The binder covers a patch of a cytosolic protein from Bacillales where a helix bearing several glutamates lies beside a largely hydrophobic loop.

Target sequence: MKTVYDVMQLLKTYGIFVYIGDRKLDLTMMVEELRELYDNNLLSIEEYGQANLILRKEISALSDSREGAGNNE

Starting nanobody (VHH): EVQLVESGGGVVQPGGSLRLSCAASGSIFDIRAMYWYRQAAGIERELIATIYRSGRTRYVDSVKGRFTISRDNSENTMYLQMNSLRAEDTGLYYCAAVIRRNGIVTLYWGQGTLVTVSS

Modelled complex:
């Protein structure tokens, strides 16, 4: 798993289709959907770690001006 | 159908406070995230605060420490507590929500509520 497309395909296997139409909102929402799957034991730590790294790299490339409180878990 | 209704806007002096509300109504739905946007006259809407279903929040630097987004899960209502208001905070404030239905995640908008910060 190496690209945002691969993460989208992973989410699709769980019936989740993230298409808001704003790239930053789409990426950040995918992070949240993956986190929920992981917290419900539907993803391995390896799958979650790989997917999360891909998404956060892309989010960081778009902007670094919006680090919210409570995102340090 | 899903409707978002903002309230709590008004006129306030610099340094004052306001609390905005955004109520989601309609069919049973799964709200994944809620957002506050603002739009000053003559410029594009700006995302200023986010709250995810997890309770995690994000803010733009210009409001960080002054505004607090929160959500009442039992009422499908989101709030924006705005403290230490400044003239540059004047504008239309829009609520938005990302809702998952049948696996499809889409964005809905409210109508906006006006906030005026003036002496």
């Amino acid at each position: 798993m190496k690209t945002v497309y691969d993460v989208m395909q992973l989410l699709k296997t769980y019936g989740i289709f993230v298409y808001i139409g704003d790239r930053k909102l789409d990426l950040t929402m995918m992070v949240e959907e993956l986190r929920e799957l992981y917290d419900n034991n539907l993803l391995s730590i390896e799958e979650y770690g790989q997917a999360n790294l891909i998404l956060r790299k892309e989010i960081s490339a778009l902007s670094d001006s919006r680090e919210g409180a409570g995102n340090n878990e | 159908e899903v409707q978002l209704v903002e309230s709590g806007g008004g006129v306030v002096q610099p340094g004052g406070s306001l609390r905005l509300s955004c109520a989601a109504s309609g069919s049973i739905f799964d709200i994944r995230a809620m957002y506050w946007y603002r739009q000053a006259a003559g410029i594009e809407r700006e995302l200023i605060a986010t709250i995810y279903r997890s309770g995690r929040t994000r803010y733009v630097d210009s409001v960080k420490g002054r505004f607090t987004i929160s959500r009442d899960n039992s009422e499908n209502t989101m709030y924006l507590q705005m403290n230490s208001l400044r003239a540059e905070d004047t504008g239309l404030y829009y609520c938005a929500a990302v809702i998952r239905r049948n696996g499809i995640v889409t964005l809905y908008w409210g109508q906006g509520t006006l906030v005026t910060v003036s002496s």

Numbering runs sequentially along each chain, with no antibody scheme. The target's helix offers Leu25, Thr28, Met29 and the acidic Glu32, Glu33 and Glu36, while its loop runs from Gly15 to Ile20. The nanobody meets them with its three binding loops, CDR1, CDR2 and CDR3.

Every structure and effect on binding here is a computed, presumably reasonable guess rather than a measurement. Each design modifies the baseline, the best so far, and is compared with it.

## Positions 32 and 100

What happens when R32E+R100L replaces arginines in CDR1 and CDR3? The calculation strongly disfavors it. Both binder arginines form salt bridges with the target's Glu33 and Glu36, and without them no reliable pose emerges. Lost attraction and added repulsion are plausible causes, though the two changes cannot be separated.

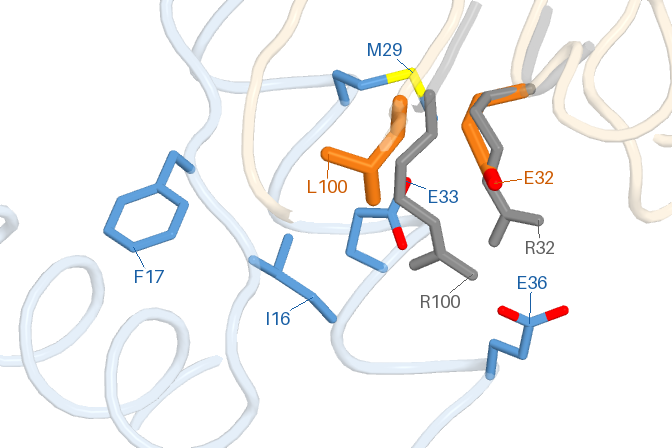
R32E+R100L laid onto the baseline pose near target Glu33 and Glu36, with old side chains gray, new ones orange and target residues blue. The close-ups each come from a single predicted structure, whose polar contacts are dashed; the text follows the consensus of the predictions, so the two can differ.

## Position 32

How does R32S fare by itself? It is predicted to be very harmful. Besides its salt bridges, binder Arg32 rests against target Met29. Short, neutral serine presumably replaces neither role, and the nanobody's placement becomes uncertain.

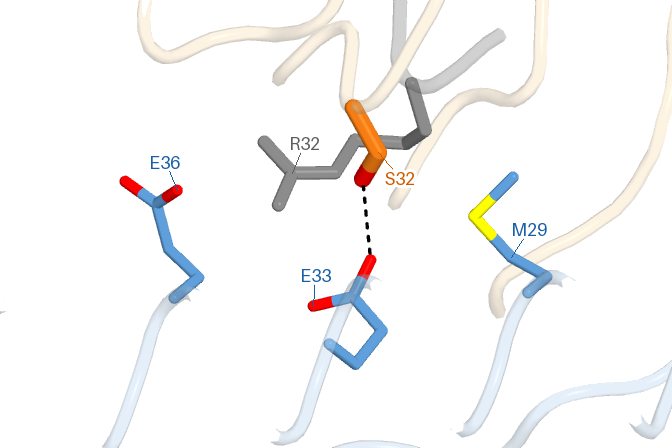
R32S beside target Met29, Glu33 and Glu36.

## Position 33

What about A33I, next door in CDR1? This too is heavily disfavored. Binder Ala33 only grazes target Met29, yet isoleucine leaves no convincing pose, perhaps because its branched side chain does not fit. A light contact need not mean spare room.

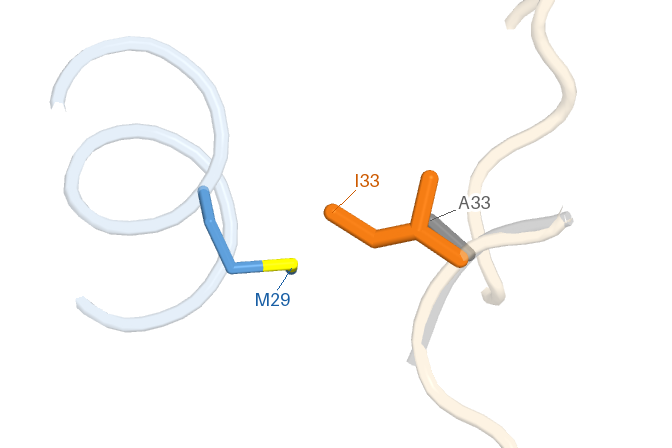
A33I laid onto the baseline pose beside target Met29.

## Position 54

Does S54T in CDR2 make a difference? It is predicted to be harmless, with no clear gain, so the baseline keeps serine. Both side chains carry a hydroxyl and merely brush target Glu32.

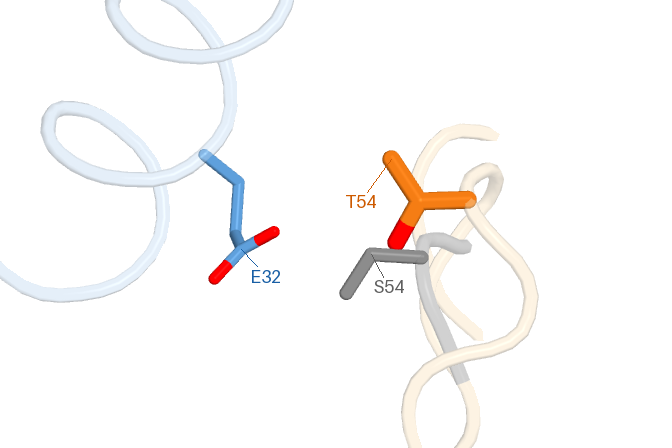
S54T beside target Glu32.

## Position 103

What does G103P do to CDR3? The prediction is that it does great harm. Binder Gly103 makes a backbone hydrogen bond with the backbone of target Phe17. Proline restricts the chain and lacks an amide hydrogen, either of which could explain why the model cannot settle on a pose.

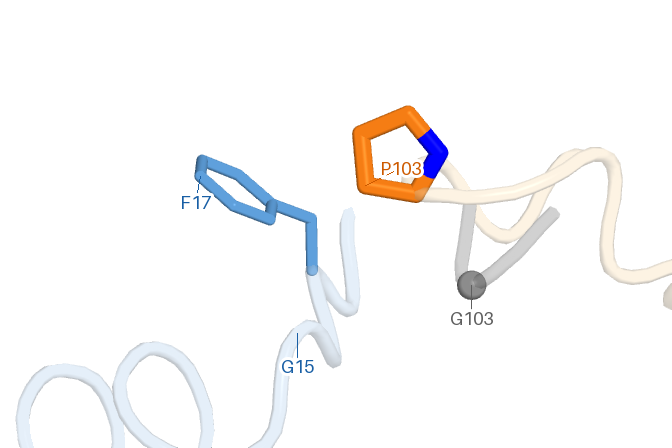
G103P near target Gly15 and Phe17.

## Positions 32 and 59

Where does R32N+Y59W, in CDR1 and CDR2, leave us? The pair is predicted to be harmless, roughly level with the baseline, and is not kept. The nanobody sits differently, however: its Asn32 touches target Leu42 instead of Met29 and the glutamates, while position 59 has no lasting contact before or after. The tie therefore does not show that the original pose can spare Arg32.

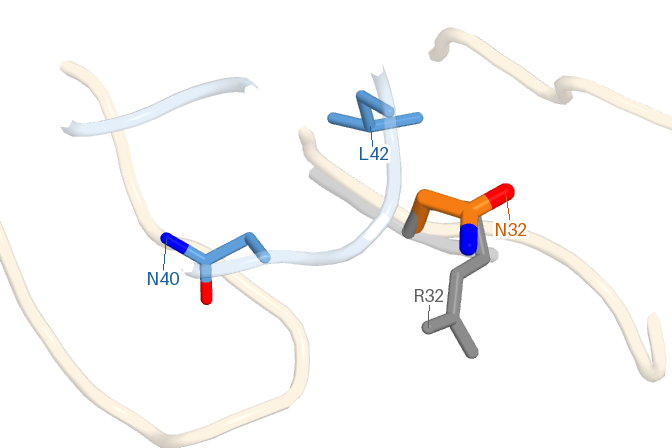
R32N near target Asn40 and Leu42, with the old binder laid onto the new pose.

## Positions 54 and 103

What if S54I+G103A enlarges two small residues? The calculation comes down firmly against it. The light touch on target Glu32 and the backbone bond to Phe17 give way to an unresolved pose. Together with the proline result, this suggests that CDR3 benefits from glycine's flexibility, although Ile54 may share the blame.

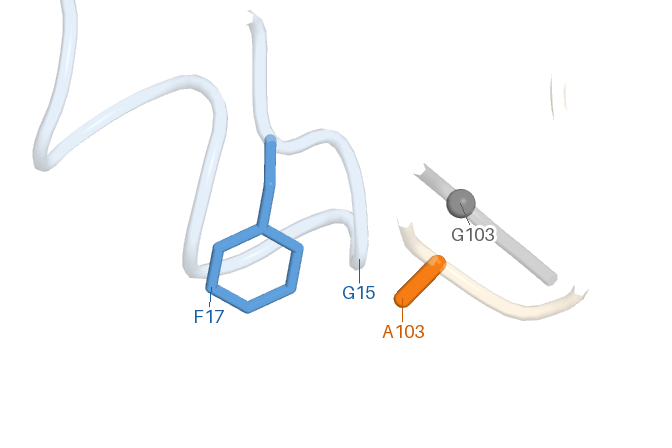
G103A near target Gly15 and Phe17.

## Position 100

How about R100Y alone? It is strongly disfavored. Tyrosine cannot reproduce the arginine's salt bridges to target Glu33 and Glu36, and no dependable pose remains. Positive charge probably matters here, though the ring may also fit poorly.

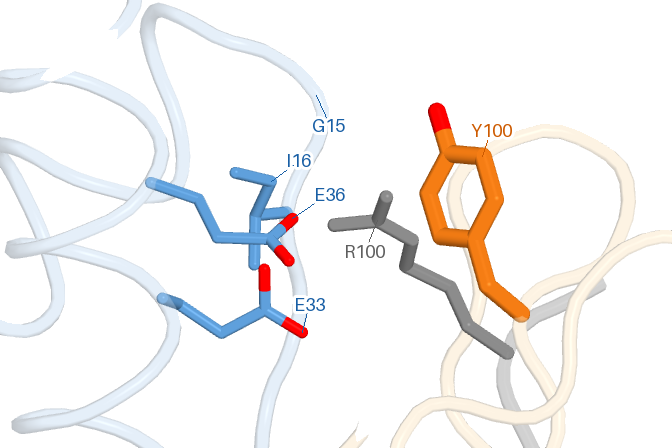
R100Y near target Gly15, Ile16, Glu33 and Glu36.

## Positions 52 and 101

What would you expect from Y52R+R101P, in CDR2 and CDR3? The pair is predicted to be very harmful. In the baseline, binder Tyr52 lies against target Glu32 and Arg101 has no regular partner; the new design cannot be placed with confidence. Losing the ring, stiffening CDR3 with proline, or both could be responsible.

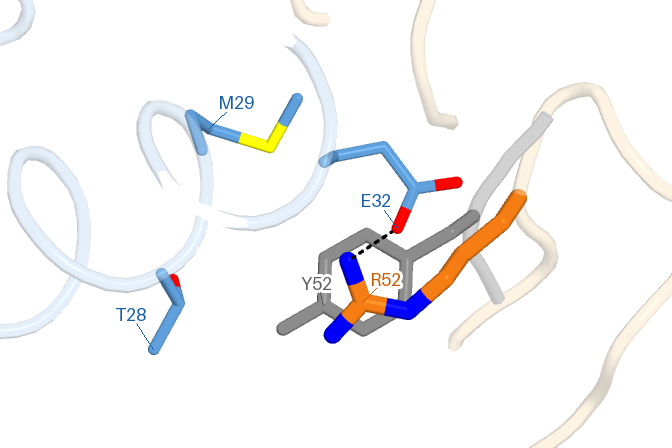
Y52R near target Thr28, Met29 and Glu32.

## Position 105

And V105F, further along CDR3? It is predicted to be very helpful and becomes the baseline. Binder Val105 touches target Val18 and bonds to the backbone of Phe17. Phenylalanine instead contacts Ile16, Phe17 and Val18 in the loop and Met29 and Glu33 in the helix, apparently filling the space between them.

Elsewhere, binder Tyr52 gains a hydrogen bond to target Thr28, and binder Arg100 trades its Glu33 salt bridge for a hydrogen bond to the backbone of target Gly15.

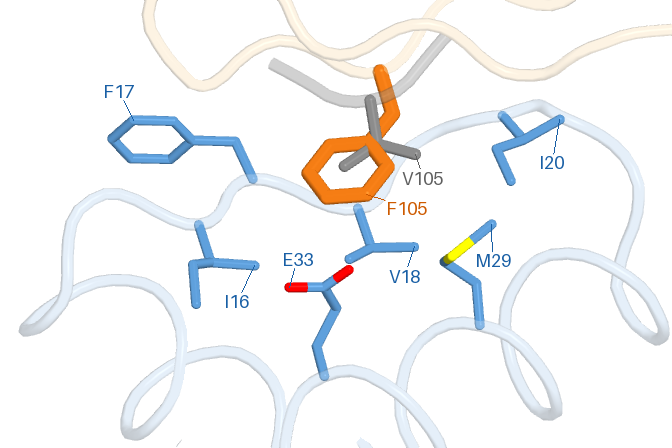
V105F among target Ile16, Phe17, Val18, Met29 and Glu33.

## Position 52

What does Y52N bring to this baseline? The calculation disfavors it by a wide margin. Binder Asn52 still touches target Glu32 and now hydrogen-bonds to it instead of Thr28. The new bond seems a poor substitute for a broad aromatic surface.

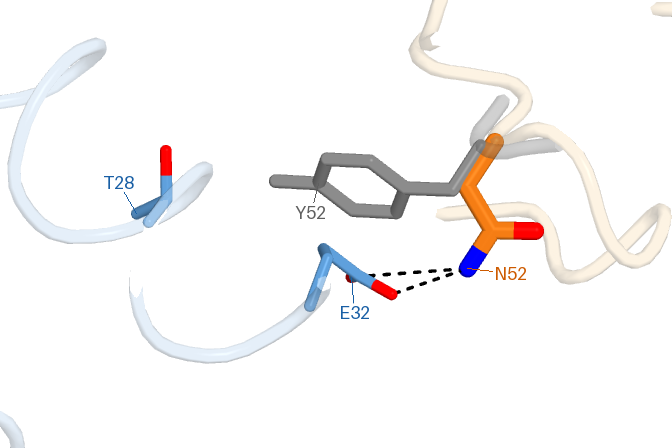
Y52N beside target Thr28 and Glu32.

## Positions 52 and 105

How does Y52F+F105V compare? It is predicted to do considerable harm. Binder Phe52 lies against target Met29 and Glu32 but cannot hydrogen-bond to Thr28. Binder Val105 regains its backbone bond yet reaches only Phe17 and Val18, and the Arg100 bond to target Gly15 disappears. Given the effect of V105F alone, its reversal is the likelier cause.

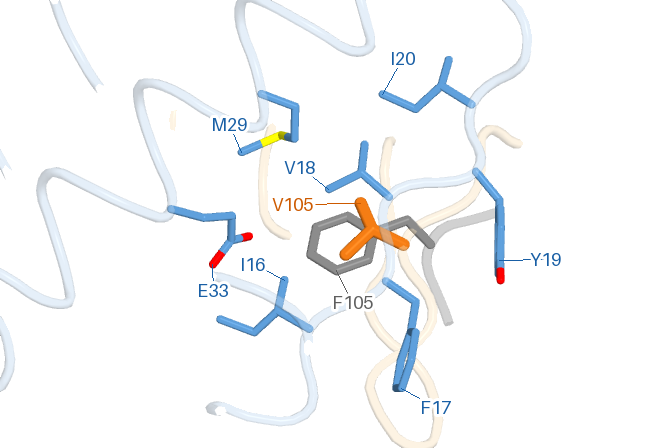
F105V among target Ile16, Phe17, Val18, Met29 and Glu33.

## Positions 54 and 100

What if S54K+R100Q moves a positive charge from CDR3 to CDR2? The move is disfavored. Binder Lys54 forms a salt bridge with target Glu36, replacing the hydrogen bond that serine makes to Glu32 in this baseline. Binder Gln100 loses the bond to target Gly15 and finds no stable partner. One new salt bridge apparently does not cover these losses.

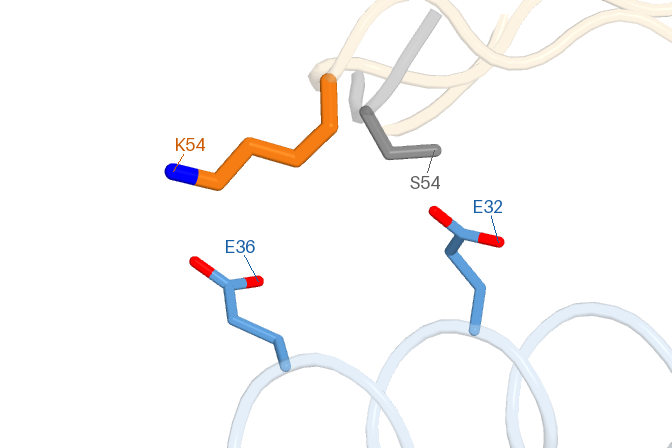
S54K near target Glu32 and Glu36.

## Positions 35 and 103

What follows from Y35F+G103D, in CDR1 and CDR3? The combination is predicted to be very harmful. Binder Phe35 still meets target Leu25, while binder Asp103 keeps the Phe17 backbone bond and adds contact with Gly15, so local contacts do not explain the result.

Other contacts rearrange, with some gains, but binder Arg32 leaves target Met29, Tyr52 loses its Thr28 bond and Phe105 leaves Phe17. Loop strain or negative charge near an acidic surface might contribute.

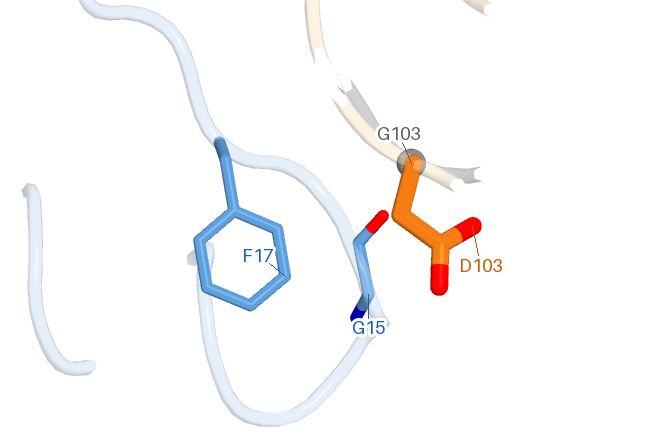
G103D near target Gly15 and Phe17.

## Positions 32 and 56

How does the nanobody take R32L+R56D, in CDR1 and CDR2? The calculation strongly disfavors it. Binder Arg32 pairs with target Glu33 and Glu36, and binder Arg56 with Glu32, despite the target's Arg35 nearby. Aspartate might suit Arg35, but no trustworthy pose results, which suggests that the glutamates matter more.

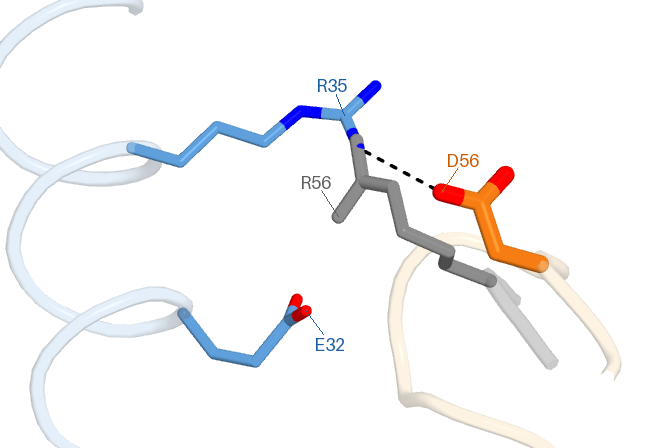
R56D near target Glu32 and Arg35.

## Positions 52 and 107

What do you make of Y52F+L107K, in CDR2 and CDR3? The pair is favored by the calculation and becomes the baseline. Binder Phe52 rests on target Thr28 and Glu32 without tyrosine's hydrogen bond. Binder Lys107 keeps leucine's contacts with target Ile20 and Leu25, presumably through its hydrocarbon stem.

The pose shifts, bringing binder Arg58 against target Thr28 and returning Arg100 from Gly15 to a salt bridge with Glu33. Neither change can claim the gain alone.

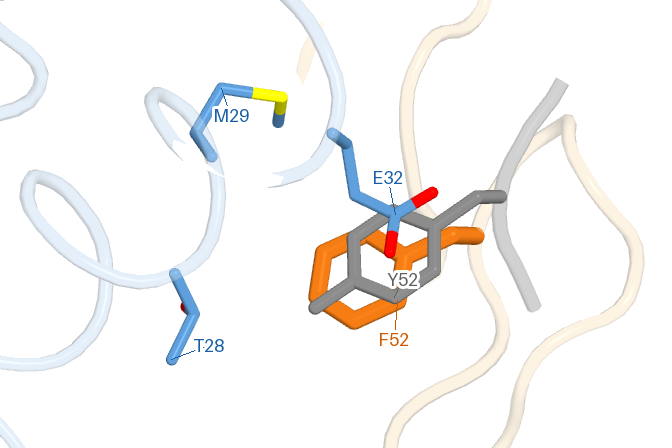
Y52F near target Thr28, Met29 and Glu32.

## Positions 52 and 107 again

What happens with F52R+K107L? It is predicted to be highly harmful. Binder Arg52 gains a salt bridge with target Glu32 but leaves Thr28, while Leu107 touches the same residues as lysine. Binder Ser54 loses its bond to target Glu32, Arg56 its packing against Arg35, and Arg58 its contact with Thr28. Arginine may be unsettling CDR2, although losing Lys107 could also count.

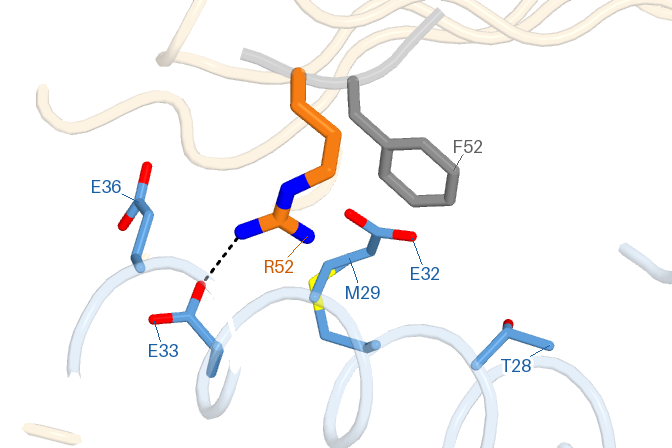
F52R near target Thr28, Met29 and Glu32.

## Positions 35 and 58

What is the effect of trimming CDR1 and CDR2 with Y35A+R58S? It is predicted to be harmless but no better, and the baseline stands. Binder Ala35 and Lys107 let go of target Leu25, while binder Leu47, Thr50 and Phe52 take it up. Binder Ser58 only skims target Lys24 and Thr28, so relief from repulsion by Lys24 may offset the lost packing.

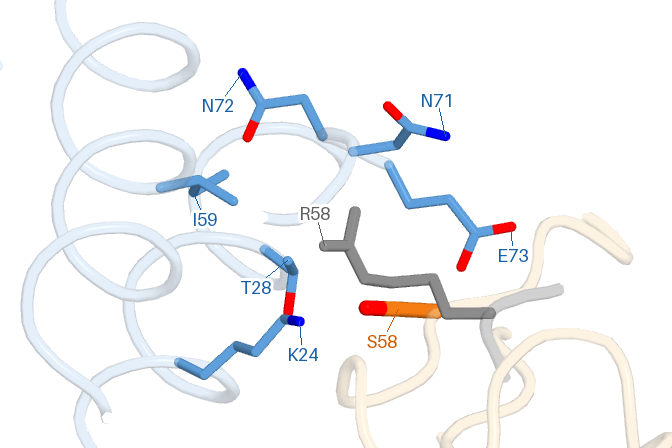
R58S near target Lys24 and Thr28.

## What this target asks of a binder

The best design overall carries Y52F+V105F+L107K, and the calculation strongly favors it over the start, with a confidently modelled interface.

Final sequence: EVQLVESGGGVVQPGGSLRLSCAASGSIFDIRAMYWYRQAAGIERELIATIFRSGRTRYVDSVKGRFTISRDNSENTMYLQMNSLRAEDTGLYYCAAVIRRNGIFTKYWGQGTLVTVSS

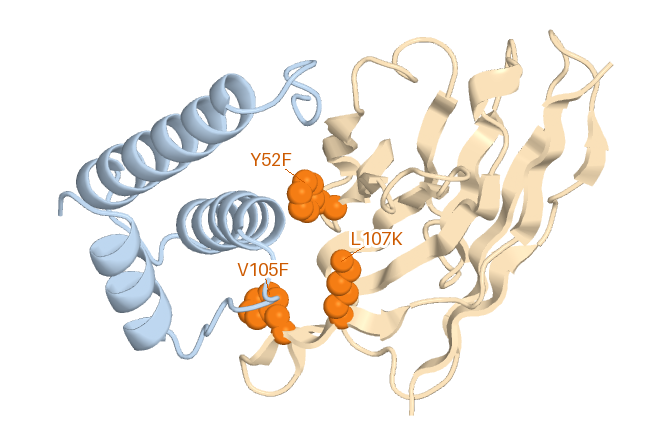
The final complex, with the target pale blue, the binder pale orange and the Y52F+V105F+L107K side chains as orange spheres.

The predictions favor a large hydrophobic ring at binder position 105, spanning the target's loop and helix; this is the only gain traced to a single change. They also favor an aromatic residue at 52 against target Thr28 and Glu32, best as phenylalanine paired with Lys107, which covers target Ile20 and Leu25.

Against the glutamates, the favored binder keeps arginines at 32 and 100, both supported by single changes. Its Arg53 and Arg56 also form salt bridges, though neither is tested alone. Small residues are preferred at 33, at 54, where serine or threonine serves, and at 103, where glycine pairs with the target's backbone. Positions 35 and 58 tolerate being trimmed together.

The predictions argue against stripping the central arginines, adding acidic residues near this acidic surface, crowding position 33 or replacing Gly103. They also caution against trading a well-seated ring for a new hydrogen bond or salt bridge.